# Reading a Binder for Guanylate Kinase, One Substitution at a Time

The target is guanylate kinase from Chloroflexota, possibly one domain of it, and the binder is a 75-residue minibinder.

Target sequence: MNDTHSHNAPAQDLRGLLFVLVGPSGVGKNAIIDRVLARLPYLRRMPTATTRAPRPNEREGHDHFFVSHQRFQEMIADGAFIEYQEVHNGKFYGVLYGILYQALREGAYLLADIDIRGAAAIRAIFPNNLIAIFVLPPNLETLRERLAQRGNMDAAELEERLKRAQEEIPRAAECNYRVVNDQLDRCVDEVVSIITAEIAARTPTK

Starting binder, the first reference: RRERRRRLLRIDERFAPFETEAEPEFARQLIRFLDGEISLSEFLPAYAAFRYELFEAGRRELVRDANRLFRIIQE

Structure prediction before any mutation:
């Protein structure tokens, strides 16, 4: 029996953290993420794979890995994803196992916008390296107003999105933290405080 | 329970000819998990390291086997 101070390689190998913002469409997650990343330069956005076309301000490997539908299907067959989902218009998004594992092993701190199903899939494999923060609207009427302002959608589409939000909000109890986006700056301060505290708790002070 | 154990060990046999840095630890921790000596959370790091090595080596069939093994464990 060798005399070693450190025995457990897996815990030391996975020192990073993934912070996930969860919450209904329209609650303001993208604005929160942008502000949090600007405040905490050691955080990185975790790119996912997607079959949608990049927007003009997006870059391969930074915002997403933009792949064809065929390539995405090959990646499914290769076991590349922790979790993947089809969203509207036949577009796919997927969380890449290799990207996440390597980042966690390197001790990186990551921030992502991933839904509750994706967060659960990640937690099943990395239960000690995921911190989920559910972003709540102040009330459903505020969420309705924010959704209506974002674009041209008919009343049926608006009601469908609100129905999904009502189904999703009770699952906030599954997350580590719950924050209310009543005022963007205040919500950003609270999210920064949560992230800073979680990182500090995993870093020995002495 | 008994059937789950047999299914998992049958999958594990497919890994035996594949030599990686993580495979010996994975195989040992799988047996300990199945014997009740360690929890799922104690087993998961060995699984994660081994699955990563299989993926990096391009072993598509073995990655699918590792995924199937994980799904059975969660049943």
């Amino acid at each position: 029996m060798n005399d070693t101070h450190s025995h457990n390689a897996p815990a030391q190998d996975l020192r990073g953290l993934l912070f996930v913002l969860v919450g209904p469409s329209g609650v303001g997650k993208n604005a929160i993420i942008d502000r949090v990343l600007a405040r905490l330069p050691y955080l990185r956005r975790m790119p996912t794979a997607t079959t949608r076309a990049p927007r003009p301000n997006e870059r391969e490997g930074h915002d997403h890995f933009f792949v064809s539908h065929q390539r995405f299907q090959e990646m499914i067959a290769d076991g590349a994803f922790i979790e993947y989902q089809e969203v509207h218009n036949g577009k796919f998004y997927g969380v890449l196992y290799g990207i996440l594992y390597q980042a966690l092993r390197e001790g990186a701190y990551l921030l992502a916008d991933i839904d509750i199903r994706g967060a659960a899939a990640i937690r099943a494999i990395f239960p000690n390296n995921l911190i989920a923060i559910f972003v709540l609207p102040p009330n459903l009427e505020t969420l309705r107003e924010r959704l209506a302002q974002r674009g041209n959608m008919d009343a049926a589409e608006l009601e469908e999105r609100l129905k999904r939000a009502q189904e999703e909000i009770p699952r906030a109890a599954e997350c580590n933290y719950r924050v209310v986006n009543d005022q963007l700056d205040r919500c950003v301060d609270e999210v920064v405080s949560i992230i800073t505290a979680e990182i500090a708790a995993r870093t020995p002070t002495k | 329970r008994r059937e789950r154990r047999r299914r998992l060990l049958r999958i594990d046999e497919r890994f035996a000819p594949f030599e990686t840095e993580a495979e010996p630890e994975f195989a040992r921790q799988l047996i300990r998990f199945l014997d009740g000596e360690i929890s799922l959370s104690e087993f998961l790091p060995a699984y994660a390291a081994f699955r990563y090595e299989l993926f990096e080596a391009g072993r598509r069939e073995l990655v699918r086997d590792a995924n199937r093994l994980f799904r059975i464990i969660q049943e």

Guanylate kinase passes a phosphate from ATP to GMP. The starting binder reaches it through helices 3 and 4. Helix 3 lays L44 against target I125 and P127, A48 and Y52 against Y101, and F55 against A80. R51 hydrogen-bonds to the backbone of F81. On helix 4, R60 forms a salt bridge with target D78, R64 hydrogen-bonds to the backbone of A77, and F70 covers A124 and I125. The surface is thus largely greasy, with one acidic spot and several exposed backbone groups.

Structures and binding effects here are all computed, and only experiments could confirm them. Each round alters the reference, which changes only when a variant is predicted to beat it.

## Round 1: A49E + F70N

Does A49E + F70N weaken or strengthen binding to the target?

Result: Weakens, by a wide predicted margin. The reference stands. On helix 3, A49 only grazes target Y101; on helix 4, F70 covers A124 and I125. With both changed, the model finds no dependable placement. Losing F70's greasy ring may contribute, but the pair cannot be separated here.

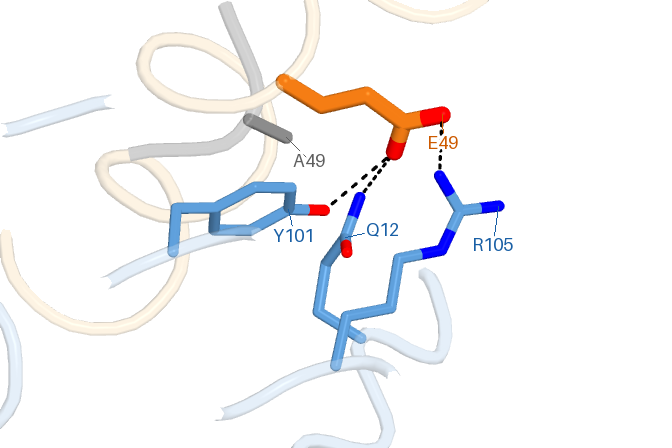
Close-up of A49E, with the old side chain gray, the new one orange and target residues Q12, Y101 and R105 blue. Throughout, dashed lines are the polar contacts of just the one model drawn; the text follows the consensus of the predictions, so the two can differ.

## Round 2: A48I + R51Y + F55Q + R60A

What would you expect if A48I + R51Y + F55Q + R60A were applied to the binder and then tested against the target?

Result: Expect much weaker binding, likely. The reference is unchanged. A48's backbone bonds to target Y97, R51 bonds to the backbone of F81, F55 lies against A80, and R60 pairs with D78. The variant's pose is unreliable. Alanine at 60 has no charge to offer D78, a probable cost, though four changes share the result.

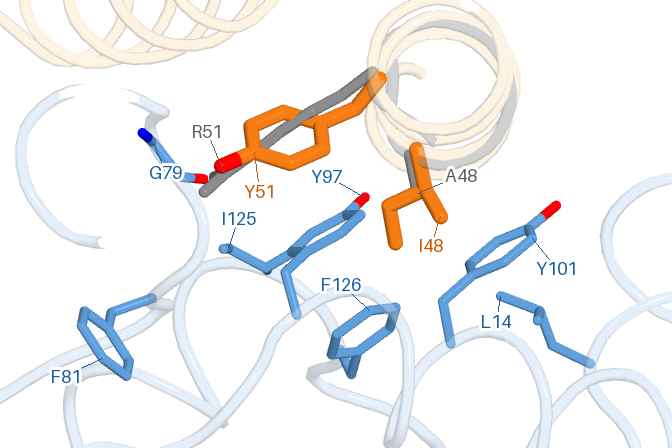
Close-up of R51Y and A48I, the variant laid onto the earlier design's pose, near target G79, F81, Y97 and Y101.

## Round 3: I31Q + A49E + F70N

Is binding lost with I31Q + A49E + F70N?

Result: Yes, predicted binding declines sharply, and the reference holds. I31, on helix 2, has no steady contact with the target, while A49 and F70 play the parts described in round 1. Again no trustworthy pose emerges. Adding I31Q does not rescue the earlier pair, and the contacts cannot say whether it does harm itself.

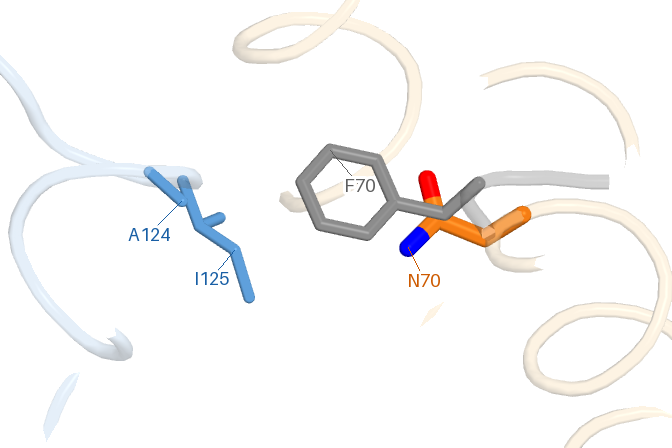
Close-up of F70N, the variant laid onto the earlier design's pose, with target A124 and I125.

## Round 4: L44Y + A48V + F55N + R64M

Good or bad for binding: L44Y + A48V + F55N + R64M?

Result: Bad, and strongly so by prediction. Nothing carries forward. L44 rests on target I125 and P127, A48 on Y101, and F55 on A80, while R64 bonds to the backbone of A77. The model cannot place the variant with confidence. Methionine cannot supply arginine's hydrogen bond, which may be part of the loss; the other three remain suspects.

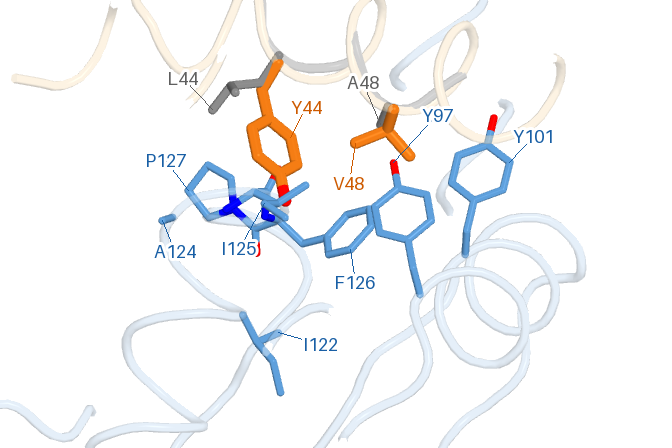
Close-up of L44Y and A48V, the variant laid onto the earlier design's pose, near target Y97, Y101, I125 and P127.

## Round 5: L44F + A49M + F55T

Would L44F + A49M + F55T disrupt binding to the target?

Result: Yes, predicted binding is badly disrupted, so the reference remains. All three sites are on helix 3: L44 against target I125 and P127, A49 at the edge of Y101, F55 against A80. The new pose is not credible. Threonine is smaller and more polar than phenylalanine, a plausible handicap beside A80, but no single substitution is isolated.

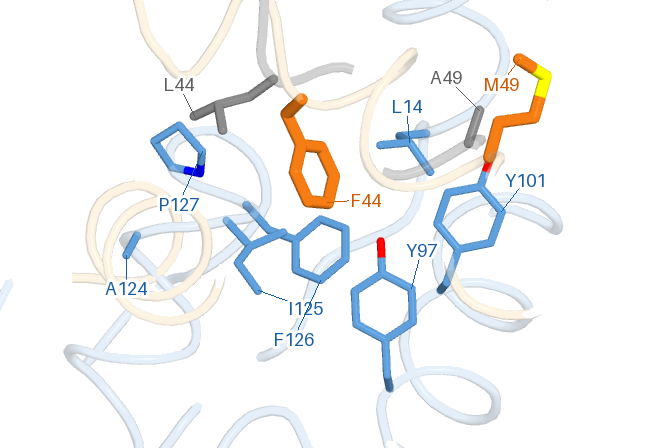
Close-up of L44F and A49M, the variant laid onto the earlier design's pose, near target Y97, Y101, I125 and P127.

## Round 6: A49E + Y52E

Does A49E + Y52E weaken binding?

Result: Yes, it does, by a large predicted margin. The reference stays. Y52, on helix 3, is a busy residue: it leans on target G98 and Y101 and hydrogen-bonds to Q102. A49 only brushes Y101. The variant has no dependable pose. Glutamate at 52 removes an aromatic ring and adds negative charge, a likely problem, though A49E shares the round.

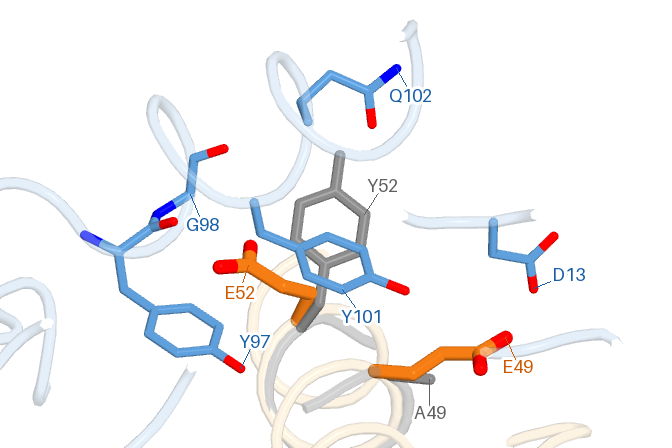
Close-up of Y52E and A49E, the variant laid onto the earlier design's pose, near target Y97, G98, Y101 and Q102.

## Round 7: R4K + E25N + S41D + A49E

Does R4K + E25N + S41D + A49E weaken or strengthen binding to the target?

Result: Strengthens, the model predicts, and all four substitutions enter the new reference. K4 on helix 1 and N25 on helix 2 make no steady contact, like the residues they replace. On helix 3, D41 now grazes target P127, and E49 lightly meets A11, Q12 and Y101. Y52 loses its hydrogen bond to Q102. These small contact changes do not fully explain the gain.

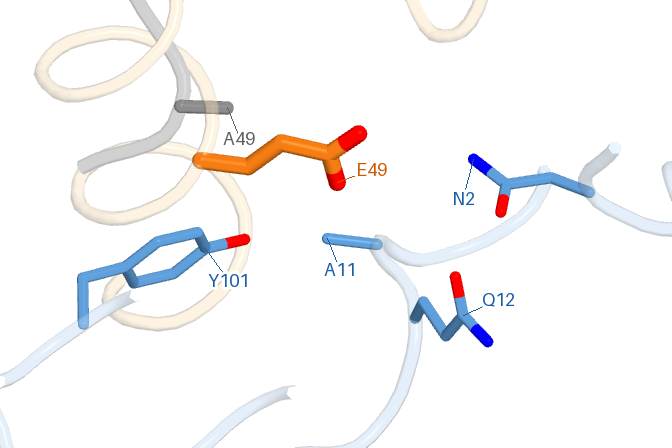
Close-up of A49E, with target N2, A11, Q12 and Y101.

## Round 8: F55H + R64K

What would you expect if F55H + R64K were applied to the binder and then tested against the target?

Result: Expect far weaker binding, probably. The reference keeps F55 and R64. F55 lies against target A80, and R64 hydrogen-bonds to the backbone of A77. Neither contact can be traced in the variant, whose pose is unreliable. Histidine is more polar than phenylalanine, which may suit A80 poorly, but R64K could also be responsible.

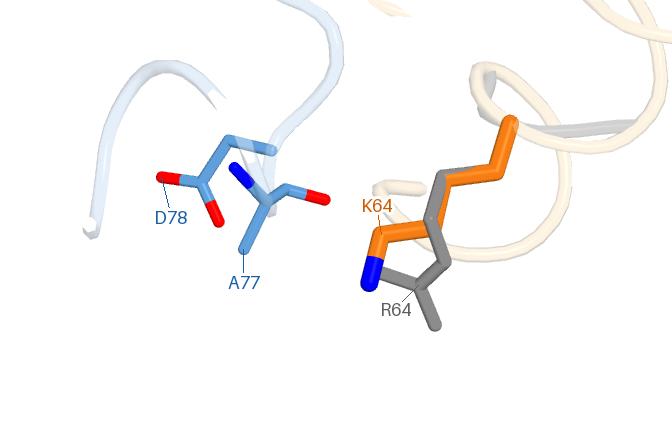
Close-up of R64K, the variant laid onto the earlier design's pose, with target A77 and D78.

## Round 9: Y47W + F55H

Is binding lost with Y47W + F55H?

Result: Yes, a steep decline is predicted, and the reference is kept. Y47, on helix 3, lightly touches target Y97 and I125; F55 rests on A80. The model again fails to settle on a pose. F55H now appears in two poor rounds with different partners, so its added polarity is a reasonable suspect, while tryptophan's extra bulk at 47 remains another.

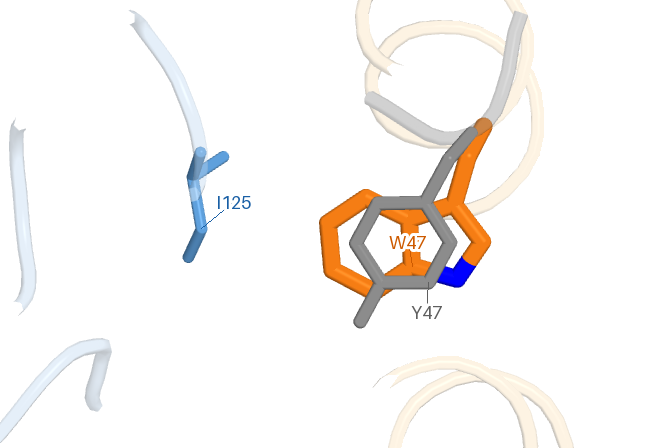
Close-up of Y47W, with target I125.

## Round 10: P24S + A46W

Good or bad for binding: P24S + A46W?

Result: Neither good nor bad, by prediction. The reference stays as it is. On helix 2, P24's slight touch on target A9 becomes S24's slight touch on H7. On helix 3, A46 merely grazes A11, whereas W46 covers A9, P10 and A11. The large aromatic surface makes more contact, yet no predicted gain follows; the contacts do not show why.

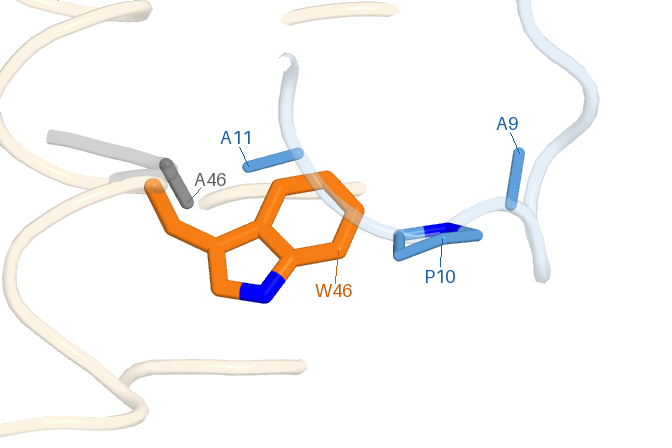
Close-up of A46W, with target A9, P10 and A11.

## Round 11: L40K + F70N

Would L40K + F70N disrupt binding to the target?

Result: No, it is predicted to enhance binding, and both substitutions carry forward. Residue 40, on helix 3, makes no steady contact before or after. N70 swaps F70's cover of target A124 and I125 for a hydrogen bond to A124's backbone. The pose shifts: D41 now lies against P127 and its backbone bonds to N128, and Y52 gains Y97. A48 gives up Y101, V63 gives up G79, and R64 loses its bond at A77. The polar amide's new bond may help, but the shift and L40K are entangled with it.

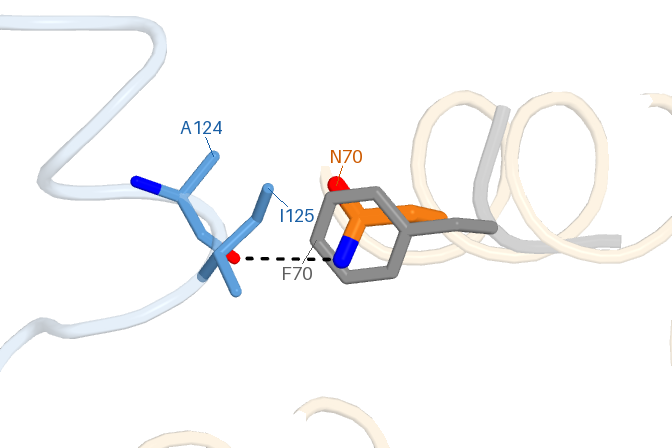
Close-up of F70N, with target A124 and I125.

## Round 12: D41N + R60Q + Q74F

Does D41N + R60Q + Q74F weaken binding?

Result: Yes, severely, by prediction. The reference is untouched. D41 sits against target P127, with its backbone bonded to N128. On helix 4, R60 lies over A77 and D78 with a salt bridge to D78, and Q74 hydrogen-bonds to A124's backbone. No convincing pose survives. Glutamine at 60 is uncharged and cannot keep the salt bridge, a likely cost among three possible ones.

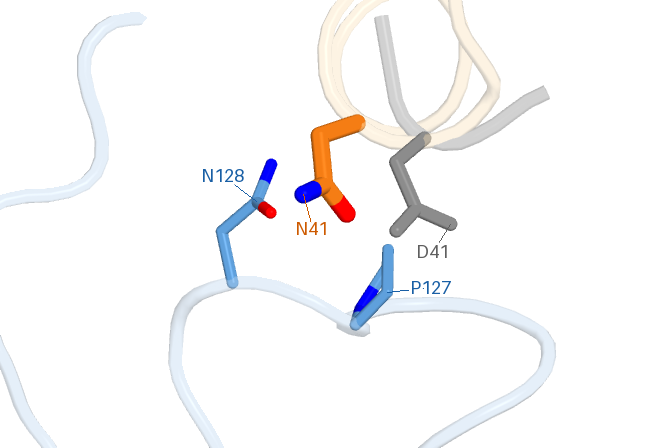
Close-up of D41N, the variant laid onto the earlier design's pose, with target P127 and N128.

## Round 13: D12A + N67D

Does D12A + N67D weaken or strengthen binding to the target?

Result: Strengthens, according to the model, and both substitutions join the reference. Residue 12 is on helix 1 and residue 67 on helix 4; neither has a steady target contact before or after. The one recorded interface change is a loss, R51's hydrogen bond to the backbone of target F81. The contacts therefore do not explain the improvement.

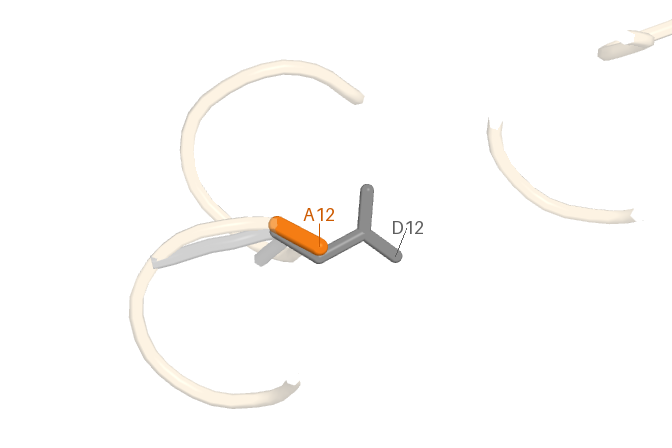
Close-up of D12A, where no target residue is close enough to be drawn.

## Round 14: Y52K + F55Y + N70V

What would you expect if Y52K + F55Y + N70V were applied to the binder and then tested against the target?

Result: Expect much weaker binding, likely. None of the three is kept. Y52 spans target Y97, G98, Y101 and Q102, with a hydrogen bond to Q102; F55 covers D78, G79 and A80; N70 bonds to A124's backbone. The variant's placement is unreliable. Valine's side chain cannot form N70's hydrogen bond, one plausible cause beside two others.

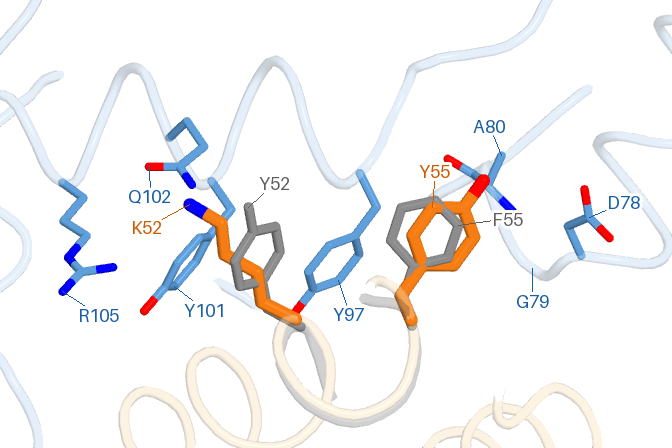
Close-up of F55Y and Y52K, the variant laid onto the earlier design's pose, near target D78, A80, Y97 and Q102.

## Round 15: A16E + F18V + F55L

Is binding lost with A16E + F18V + F55L?

Result: No, it's gained, by prediction, and all three substitutions carry forward. E16 on helix 1 and V18 in a loop lack steady target contacts, as did A16 and F18. On helix 3, F55 covers target D78, G79 and A80, while L55 rests on A80 and Y97. Leucine stays greasy without an aromatic ring, which may suit this spot, though the gain belongs to the trio.

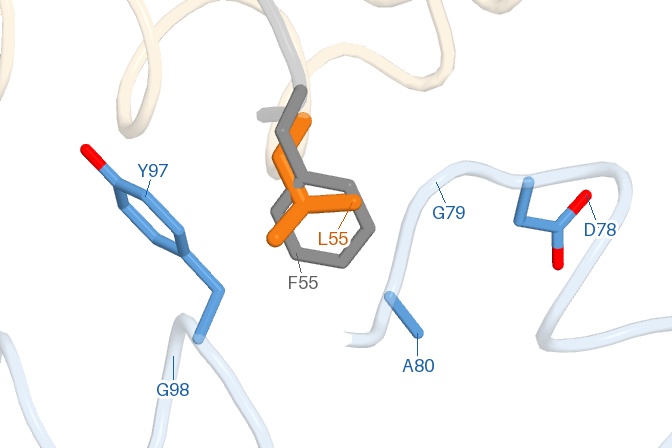
Close-up of F55L, with target D78, G79, A80 and Y97.

## Round 16: R28K + R32N + A46L + R64I

Good or bad for binding: R28K + R32N + A46L + R64I?

Result: Bad, by a large predicted margin, so the reference holds. R28 and R32 on helix 2 and A46 on helix 3 have no steady target contact, and R64 now only skims A77. Yet the variant yields no dependable pose. Such modest contacts do not account for so large a fall, and no substitution can be singled out.

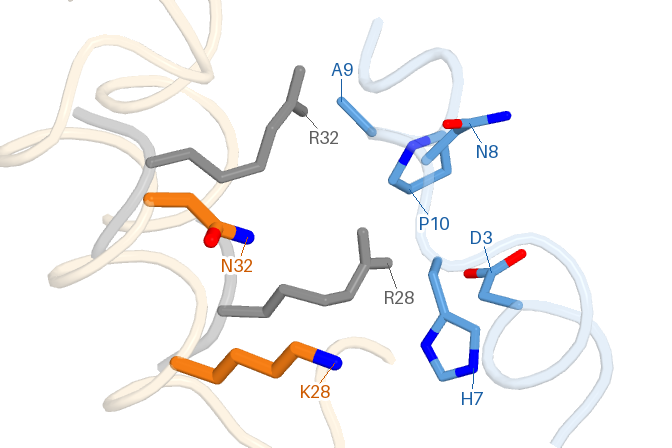
Close-up of R28K and R32N, the variant laid onto the earlier design's pose, near target D3, H7, A9 and P10.

## Round 17: P45G + Q74E

Would P45G + Q74E disrupt binding to the target?

Result: Yes, predicted binding is heavily disrupted, and the reference stays. P45, on helix 3, rests on target Q12; Q74, near the end of helix 4, lies on A124 and hydrogen-bonds to its backbone. Neither contact can be confirmed in the variant. Glycine has no side chain to cover Q12, which may hurt, but Q74E's added negative charge is equally suspect.

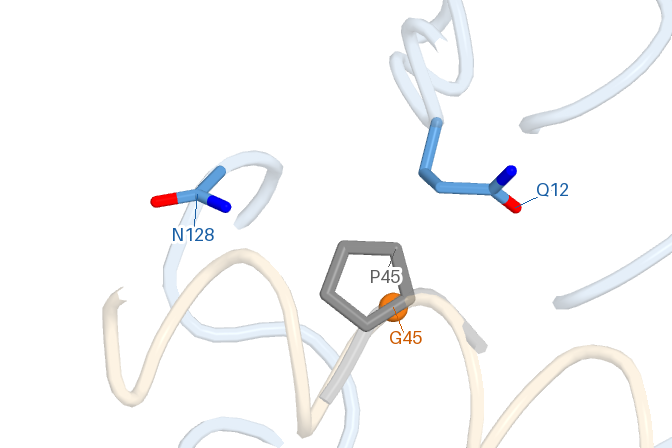
Close-up of P45G, the variant laid onto the earlier design's pose, with target Q12 and N128.

## Round 18: R28S + R51K

Does R28S + R51K weaken binding?

Result: Yes, it does, plainly though not drastically, by prediction. The reference is retained. Residue 28 has no steady contact either way. R51 lies against target Y97 and hydrogen-bonds to G79's backbone; K51 keeps Y97 but loses that bond, even as V63 regains G79. Lysine preserves the charge but not the hydrogen bond, a likely reason, with R28S still in the mix.

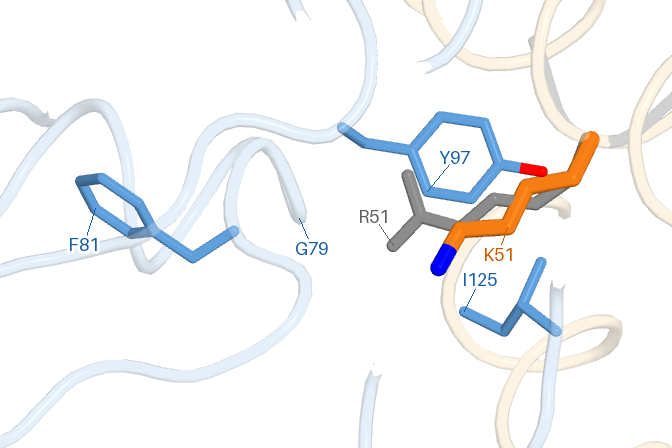
Close-up of R51K, with target G79, F81, Y97 and I125.

## The best design and what this target wants

The best design overall is the reference set by A16E + F18V + F55L, predicted to bind far better than the start.

Final binder: RREKRRRLLRIAERFEPVETEAEPNFARQLIRFLDGEISKDEFLPAYAEFRYELLEAGRRELVRDADRLNRIIQE

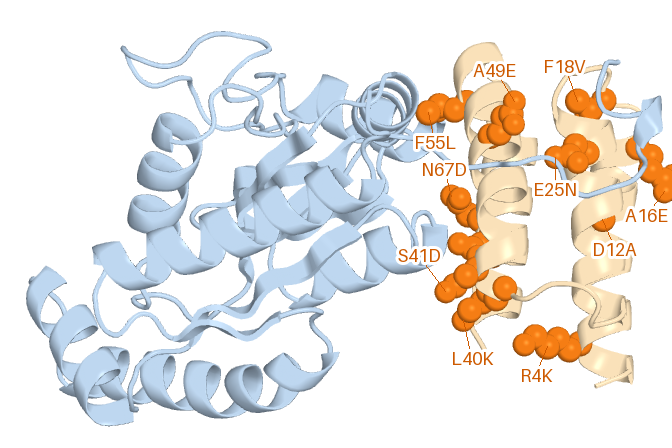
The whole final complex, target pale blue and binder pale orange, with side chains that differ from the start as orange spheres.

The predictions favor a binder whose helix 3 carries most of the interface. L44 lies on target P127 and Y47 on I125, while Y52 spans Y97 to Q102. Aromatic replacements at 44, tryptophan at 47, and charged ones at 52 all fall in poor rounds, always with partners. Position 55 seems to want a greasy side chain: leucine appears in a gain, while more polar replacements, tyrosine included, appear only in losses.

Arginine looks preferable at 51 and 60, where it reaches G79's backbone and D78's negative charge. Q74 and N70 both hydrogen-bond to A124's backbone, and substitutions of either in the later reference accompany large losses. Asparagine at 70 depends on context, failing in early combinations and succeeding after the pose shifts. E49 likewise appears in both losing and winning sets.

The predictions advise against removing R60's charge, placing polar groups at 55, or assuming that more contact means better binding, as A46W shows. They also advise humility: several gains include residues that never touch the target, and most substitutions were never tried alone.